Binding the strands of a Dysgonomonas surface antigen with a helical minibinder

The site on the opacity protein-like surface antigen from Dysgonomonas posed a mixed chemical problem. Its strands exposed leucine and phenylalanine side chains next to polar and charged groups, so a binder had to cover greasy surface while accommodating neighbours that would otherwise hydrogen-bond with water.

The target sequence was: MKKGFLFIILISAITSNAFTQENKNSLQANVLYGSKIETVGFGLTFNLTGQKHEFSPSANFFLPKSGFKVTEINLDYHRLYGIKDRIKIFPIIGLALSNWNGDYVEDKTTKFGLNLGLGGRYNIDDRFHAGFQYKYSVMSNSGSQSAPMLTIGYKL

The starting minibinder, 92 residues long, was: LIEILIIIIIIYMSELSSLIEEANRLRKYIKKNPKGPNFKAAKKRLKQVEEMMYMTLMILMILFFLLGQEILREDQEEEEEEEEEEEEEEHN

Computed backbone of the complex, before any changes:
């Protein structure tokens, strides 16, 4: 019950923001490689984008490797710098939570950490952008990793 | 308001970190003691801790979103003030 209520509040806040603000929000698809899990992952990001600042919650899912499945949630901040009319670059600071799930029920480990990174984004047109990010996650246990990431976004 | 949201986020980050540590300790205990006298109690506690972790994470996501909206709102207000100043200078 409480889980559904919090989710509804989150969805309502996102929906209200998308219709009432002049910010350039976008929905983004991610393809990434995790150096510790040694496999490719896929995910979605919702970007809350202003002139100088961007807030980018994301969820990523890595393909299984060596008996482990990894899922992660990130709460990332980007400080945007425009270097050309269509190109922005940004340092990344954020929070990460990941679950490493083994084949057996008791092999689950939850990890919490910090993201540090850099990214760049090209505004293709009024609807689409494409980009690249390189993030390093410092995790509470073993599992710190670097993750190059390619992105394609749709502006809302 | 921004400063208050940051403090609250830090408090919930600390709570989430503590819950994660407890969950991992319980998982390790359950794995090592599958027929121990506290097996049922440990599994029950793990379920409770996992629910609290999820709830705390949802709260953090909401707070992160609210902080982001507030920072972006101030950024937009600064932009509007700069445009008004430029227009006044052009007319002078």
């Amino acid at each position: 019950m409480k889980k559904g209520f919090l989710f509804i509040i989150l969805i309502s806040a996102i929906t209200s923001n998308a219709f009432t603000q002049e910010n350039k929000n976008s929905l983004q698809a991610n393809v990434l490689y995790g150096s510790k899990i040694e496999t490719v992952g896929f995910g979605l990001t919702f970007n809350l984008t202003g002139q100088k600042h961007e807030f980018s919650p994301s969820a990523n899912f890595f393909l299984p490797k060596s008996g482990f499945k990894v899922t992660e949630i990130n709460l990332d901040y980007h400080r945007l710098y425009g270097i050309k009319d269509r190109i922005k670059i940004f340092p990344i600071i954020g929070l990460a939570l990941s679950n490493w799930n083994g084949d057996y029920v008791e092999d689950k480990t939850t990890k919490f950490g910090l993201n540090l990174g850099l990214g760049g984004r090209y505004n293709i047109d009024d609807r689409f952008h494409a980009g690249f990010q390189y993030k390093y996650s410092v995790m509470s246990n073993s599992g710190s990793q670097s993750a190059p990431m390619l992105t394609i976004g749709y502006k809302l | 308001l921004i400063e208050i949201l940051i403090i609250i986020i830090i408090i919930y980050m600390s709570e989430l970190s503590s819950l994660i540590e407890e969950a991992n300790r319980l998982r390790k205990y359950i794995k090592k003691n599958p027929k121990g006298p506290n097996f049922k109690a440990a599994k029950k506690r793990l379920k409770q801790v996992e629910e609290m972790m999820y709830m705390t994470l949802m709260i953090l996501m909401i707070l992160f979103f609210l902080l982001g909206q507030e920072i972006l709102r101030e950024d937009q207000e600064e932009e509007e003030e700069e445009e008004e100043e430029e227009e006044e200078e052009e007319h002078n």

All structures and binding outcomes described here were computed predictions, and none came from an assay.

The binder's first helix lay against target T110 and F112, while its second crossed target L97, L75 and F55 and reached Q51 and K52. Each variant was made from the working design, meaning the best one so far, and compared with it.

With L60A/F64S, predicted binding deteriorated sharply. In the second helix, F64 had rested against target F55, L75 and D76, while L60 only grazed L75. The variant had no reliable pose. Losing the aromatic ring was a plausible cause, although the two changes could not be separated.

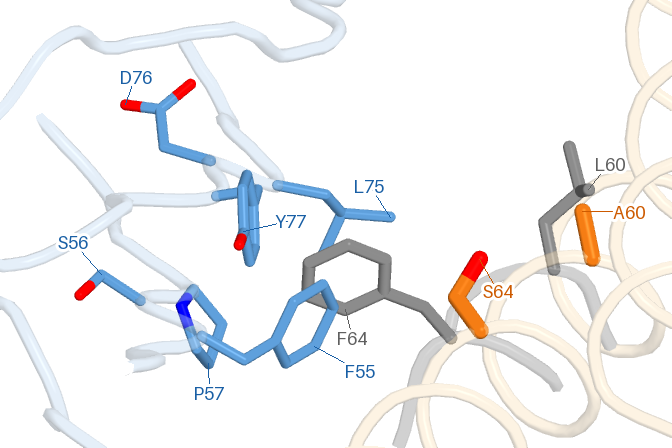
F64S and L60A near target F55, L75 and D76, with old side chains in gray, new ones in orange and target residues in blue. Dashes in these pictures mark polar contacts in a single prediction; the discussion ignores those that don't recur across predictions.

After M13P/E79M, the modelled interaction was essentially undisturbed, and the starting design stayed. Proline kept methionine's contacts with target L95 and F112, despite its tendency to disrupt helices, and binder M79 met target Q51 as glutamate had. Neither original side chain appeared essential.

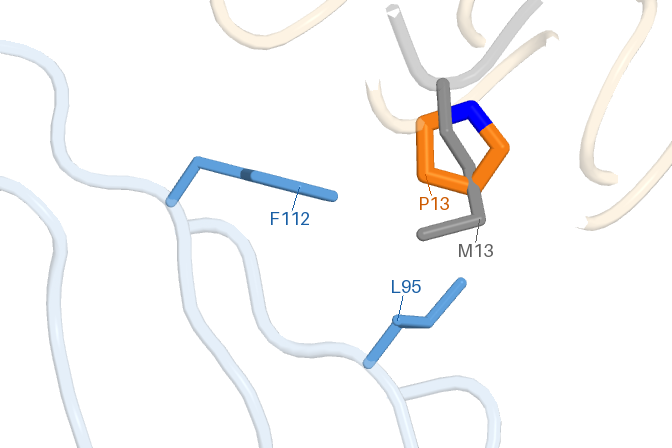
M13P beside target L95 and F112.

Relative to the working design, D75Y/E78K was predicted to bind far worse. Binder D75 had hydrogen-bonded to the backbone of target Q51 and K52 and leaned on K52 and H53, while E78 just brushed K52. No dependable pose emerged. A bulky tyrosine may have fitted poorly against that loop, and the new lysine may have repelled target K52.

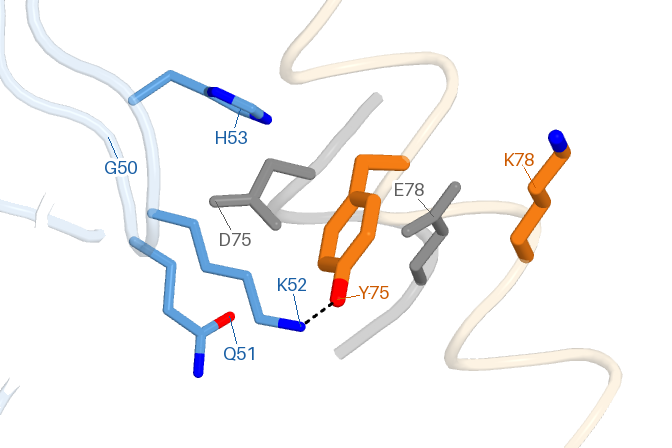
D75Y and E78K beside target Q51, K52 and H53.

F65M/G68L gave what was expected to be a much poorer binder. Binder F65 had covered target A13, I14 and L48, and G68 had lain just within reach of target F55. The variant could not be placed with confidence. Leucine may have crowded a gap that glycine left open, or methionine may have been a poor substitute for the flat ring.

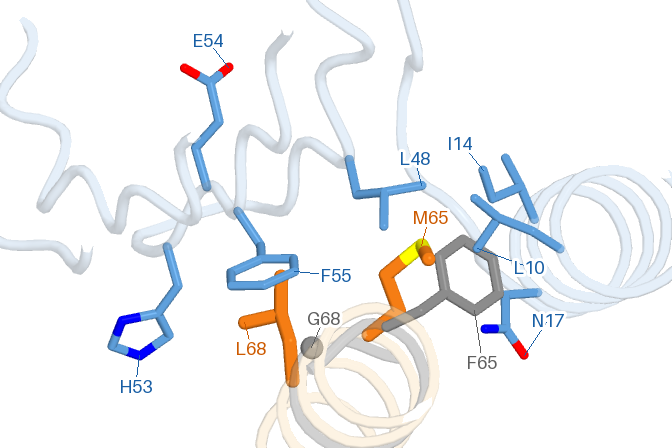
F65M and G68L among target I14, L48 and F55.

Computed binding strength for Y54F/I71V was higher, and this variant became the working design. Binder position 54 lost a hydroxyl but still touched target K3, and the shorter V71 retained target H53 and F55. Elsewhere, binder M61, F64 and F65 gained contacts with target L10, P57 and F46, respectively. The second helix may have settled more snugly, though neither change could be credited alone.

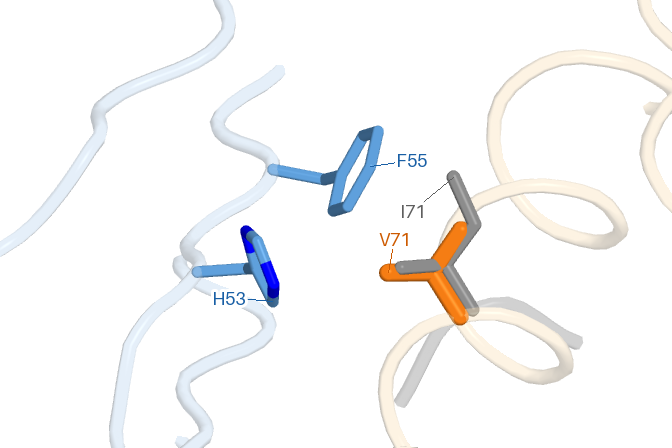
I71V against target H53 and F55.

With R27S/E51D, predicted binding fell steeply. In the first helix, R27 had hydrogen-bonded to target T110 and lain against K108, despite their shared positive charge. Serine made no lasting contact, and binder L16 lost target L97. Binder D51 formed a salt bridge with target K3, which glutamate had simply touched. Apparently neither that bridge nor relief of the repulsion made up for the losses.

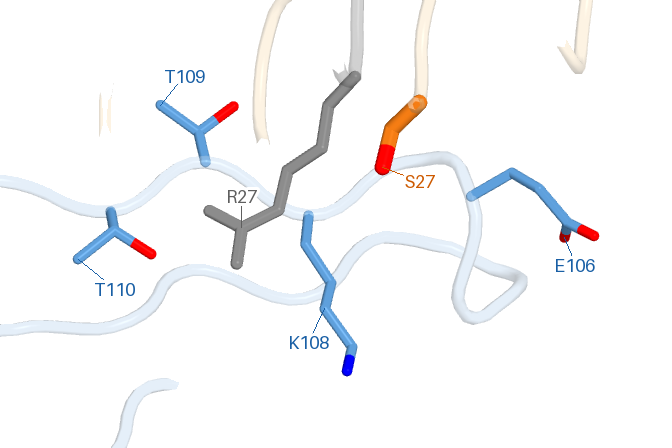
R27S near target K108, T109 and T110.

R27K/L72A severely undermined the modelled interaction. Binder L72 had nestled among target N23, L48, T49, G50 and H53, whereas alanine scarcely reached L48. Lysine preserved the charge at binder position 27 but hydrogen-bonded to target N141 instead of T110. The whole pose differed, perhaps because both helices had lost a foothold.

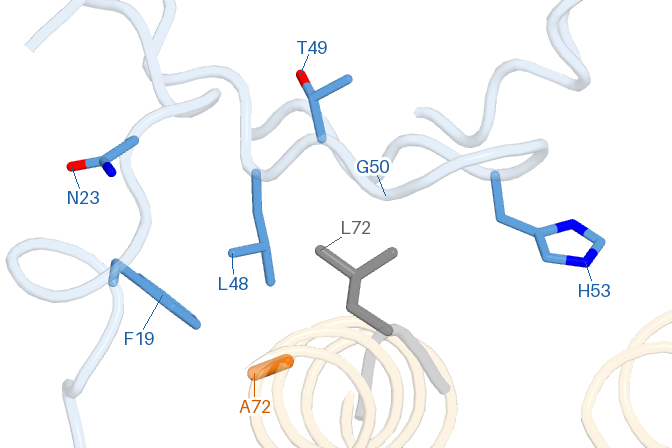
L72A among target N23, L48, T49 and H53.

Against the working design, N24K/E51R was expected to bind much worse. Binder N24 had hydrogen-bonded to the backbone of target T110, but lysine merely skimmed target N141. Binder R51 lost the contact with target K3. Binder I20 and M55 also parted from target F112 and L6, respectively, and R27 lost its bond to T110. A short, neutral amide probably suited this stretch of backbone better than a long cation, although E51R may have shared the blame.

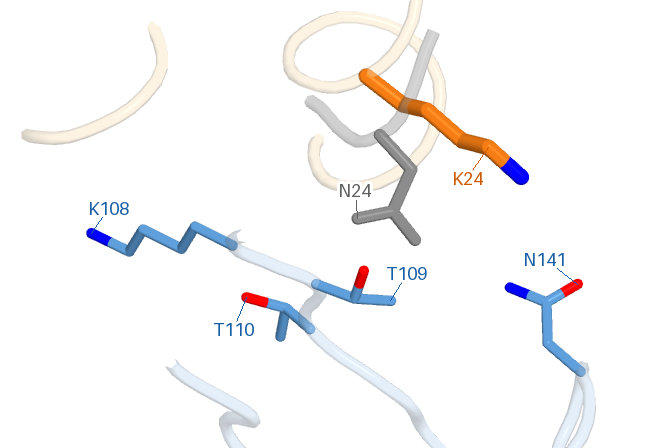
N24K near target T109, T110 and N141.

I30N/G68V yielded a far poorer predicted binder. The original residues had only marginal contacts, binder I30 with target E106 and G68 with target F55, and the variant had no trustworthy pose. Lost contacts therefore explained little. As with leucine earlier, a branched side chain at position 68 may have held the helix away from the strand.

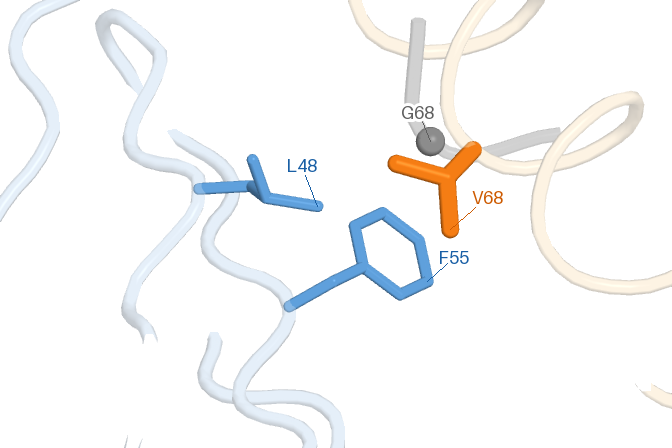
G68V beside target L48 and F55.

Computed binding strength for F54M/F64M was far below that of the working design. The binder adopted another pose, with position 54 moving from target K3 to F112. Binder M64 still met target F55, L75 and D76, and exchanged P57 for L95. Flexible chains thus found hydrophobic partners, but perhaps seated the helix less precisely than rigid rings had.

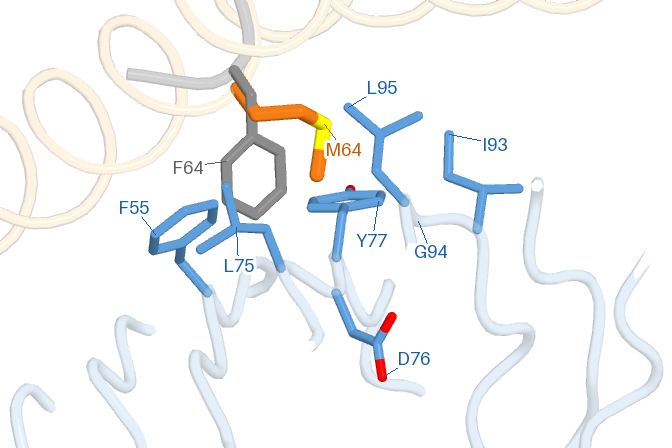
F64M near target F55, L75, D76 and L95, with the old binder laid onto the new pose.

With I20S/E50R, predicted binding deteriorated greatly. Binder I20 had covered target T110 and F112, whereas serine hydrogen-bonded to the T110 backbone. Binder R50 lay against target K108 and bonded to its backbone, where glutamate had hardly reached. Meanwhile, binder N24 lost its own bond to T110, and R27 left K108. The new hydrogen bonds seemed to come at the expense of existing ones and of nonpolar cover.

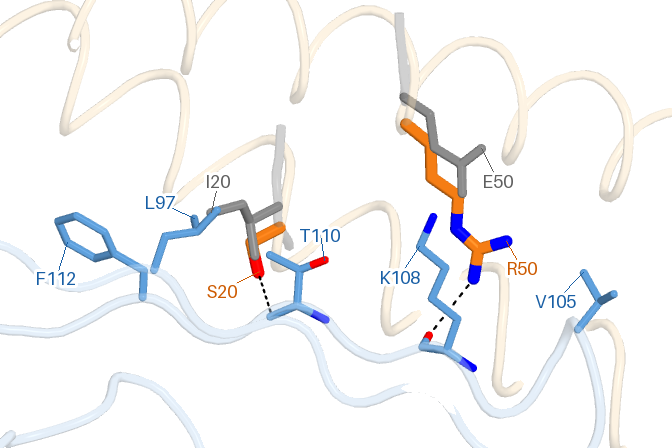
I20S and E50R near target K108, T110 and F112.

M13A/I20V reinforced the modelled interaction, and both changes entered the working design. Binder A13 kept target F112 but gave up L95, and V20 kept T110 but gave up F112. Binder L16 lost target L97, while D75 gained packing against target Q51. These contacts, mostly losses, did not readily explain the gain. Smaller side chains that remained nonpolar may have let the first helix sit more comfortably.

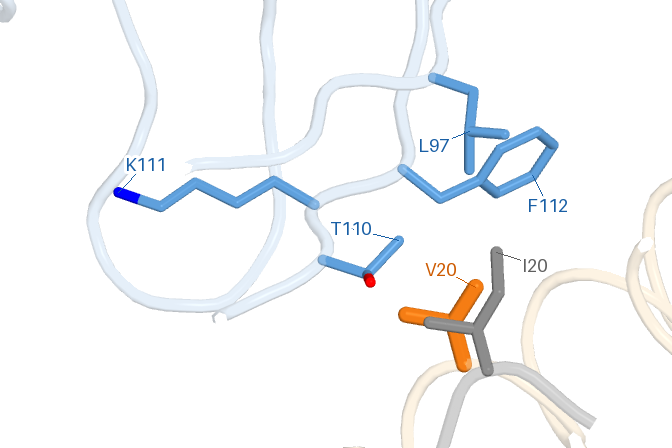
I20V near target L97, T110 and F112.

Relative to this working design, L57F/F64Y was predicted to bind about the same and was not carried forward. Binder F57 retained target L97 and added I73 and L75. Binder Y64 preserved the old ring's contacts, added target P57 and hydrogen-bonded to the backbone of S56 and D76, while binder L72 lost target T49. Tyrosine appeared to be tolerated, with the cost of stripping water from its hydroxyl possibly cancelling the new bonds.

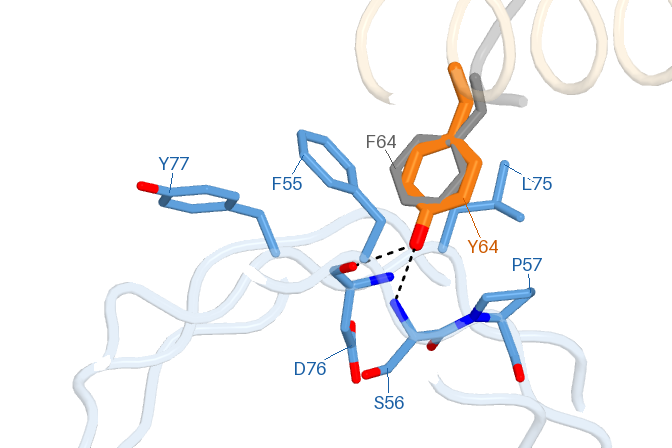
F64Y among target F55, S56, P57 and D76.

F64Q/E79Q made what was expected to be a poorer binder. Binder Q64 still touched target F55 and L75 and hydrogen-bonded to the D76 backbone, but Q79 nearly lost target Q51. Binder L57 gained target I73. Since methionine had been tolerated at position 79, the likelier cause was the polar amide at position 64, a poor match for the greasy patch beneath it.

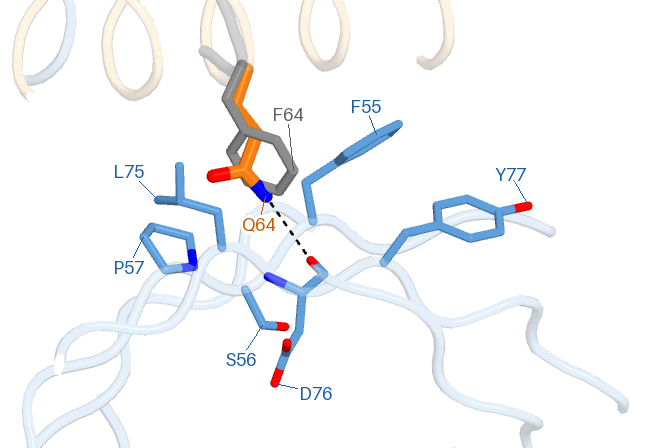
F64Q beside target F55, L75 and D76.

Computed binding strength for E51D/G68D was much lower than for the working design. Binder E51 by then had no stable partner, and aspartate formed a salt bridge with target K3. Binder D68 hydrogen-bonded to target N17 and pressed against L48 and F55, and binder M58 gained target L10. However, binder L72 lost target L48, T49 and H53. A charged side chain at position 68 may have displaced this leucine, one helical turn away.

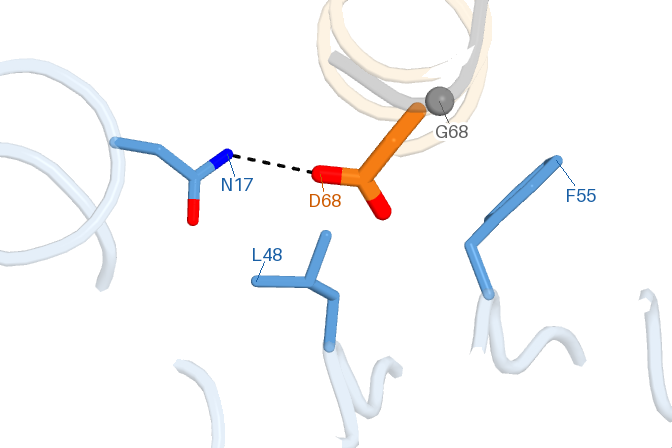
G68D among target N17, L48 and F55.

The best design overall carried M13A/I20V/Y54F/I71V and was predicted to bind far better than the start, with a confidently modelled interface.

Its sequence was: LIEILIIIIIIYASELSSLVEEANRLRKYIKKNPKGPNFKAAKKRLKQVEEMMFMTLMILMILFFLLGQEVLREDQEEEEEEEEEEEEEEHN

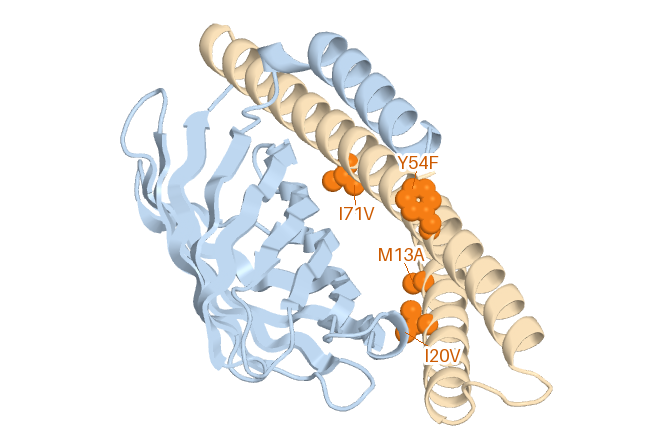
The whole final complex, with the target in pale blue, the binder in pale orange and side chains that differ from the start as orange spheres.

The predictions favored a hydrophobic centre with polar attachments at either end. On the binder's second helix, that meant an aromatic ring at position 64 over target F55 and L75, with F65 and L72 against target L48, and D75 bonding to the backbone of target Q51 and K52. On the first helix, it meant compact nonpolar residues at positions 13 and 20 facing target F112 and T110, with the N24 amide and the long R27 side chain hydrogen-bonding to T110.

Because changes came in pairs, these preferences remained inferences. Both predicted gains came from trimming side chains while keeping them nonpolar, including the move to F54 and V71. The predictions argued against filling the space at binder G68, removing the ring at 64, cutting back L72, or giving up established packing for an extra hydrogen bond or salt bridge.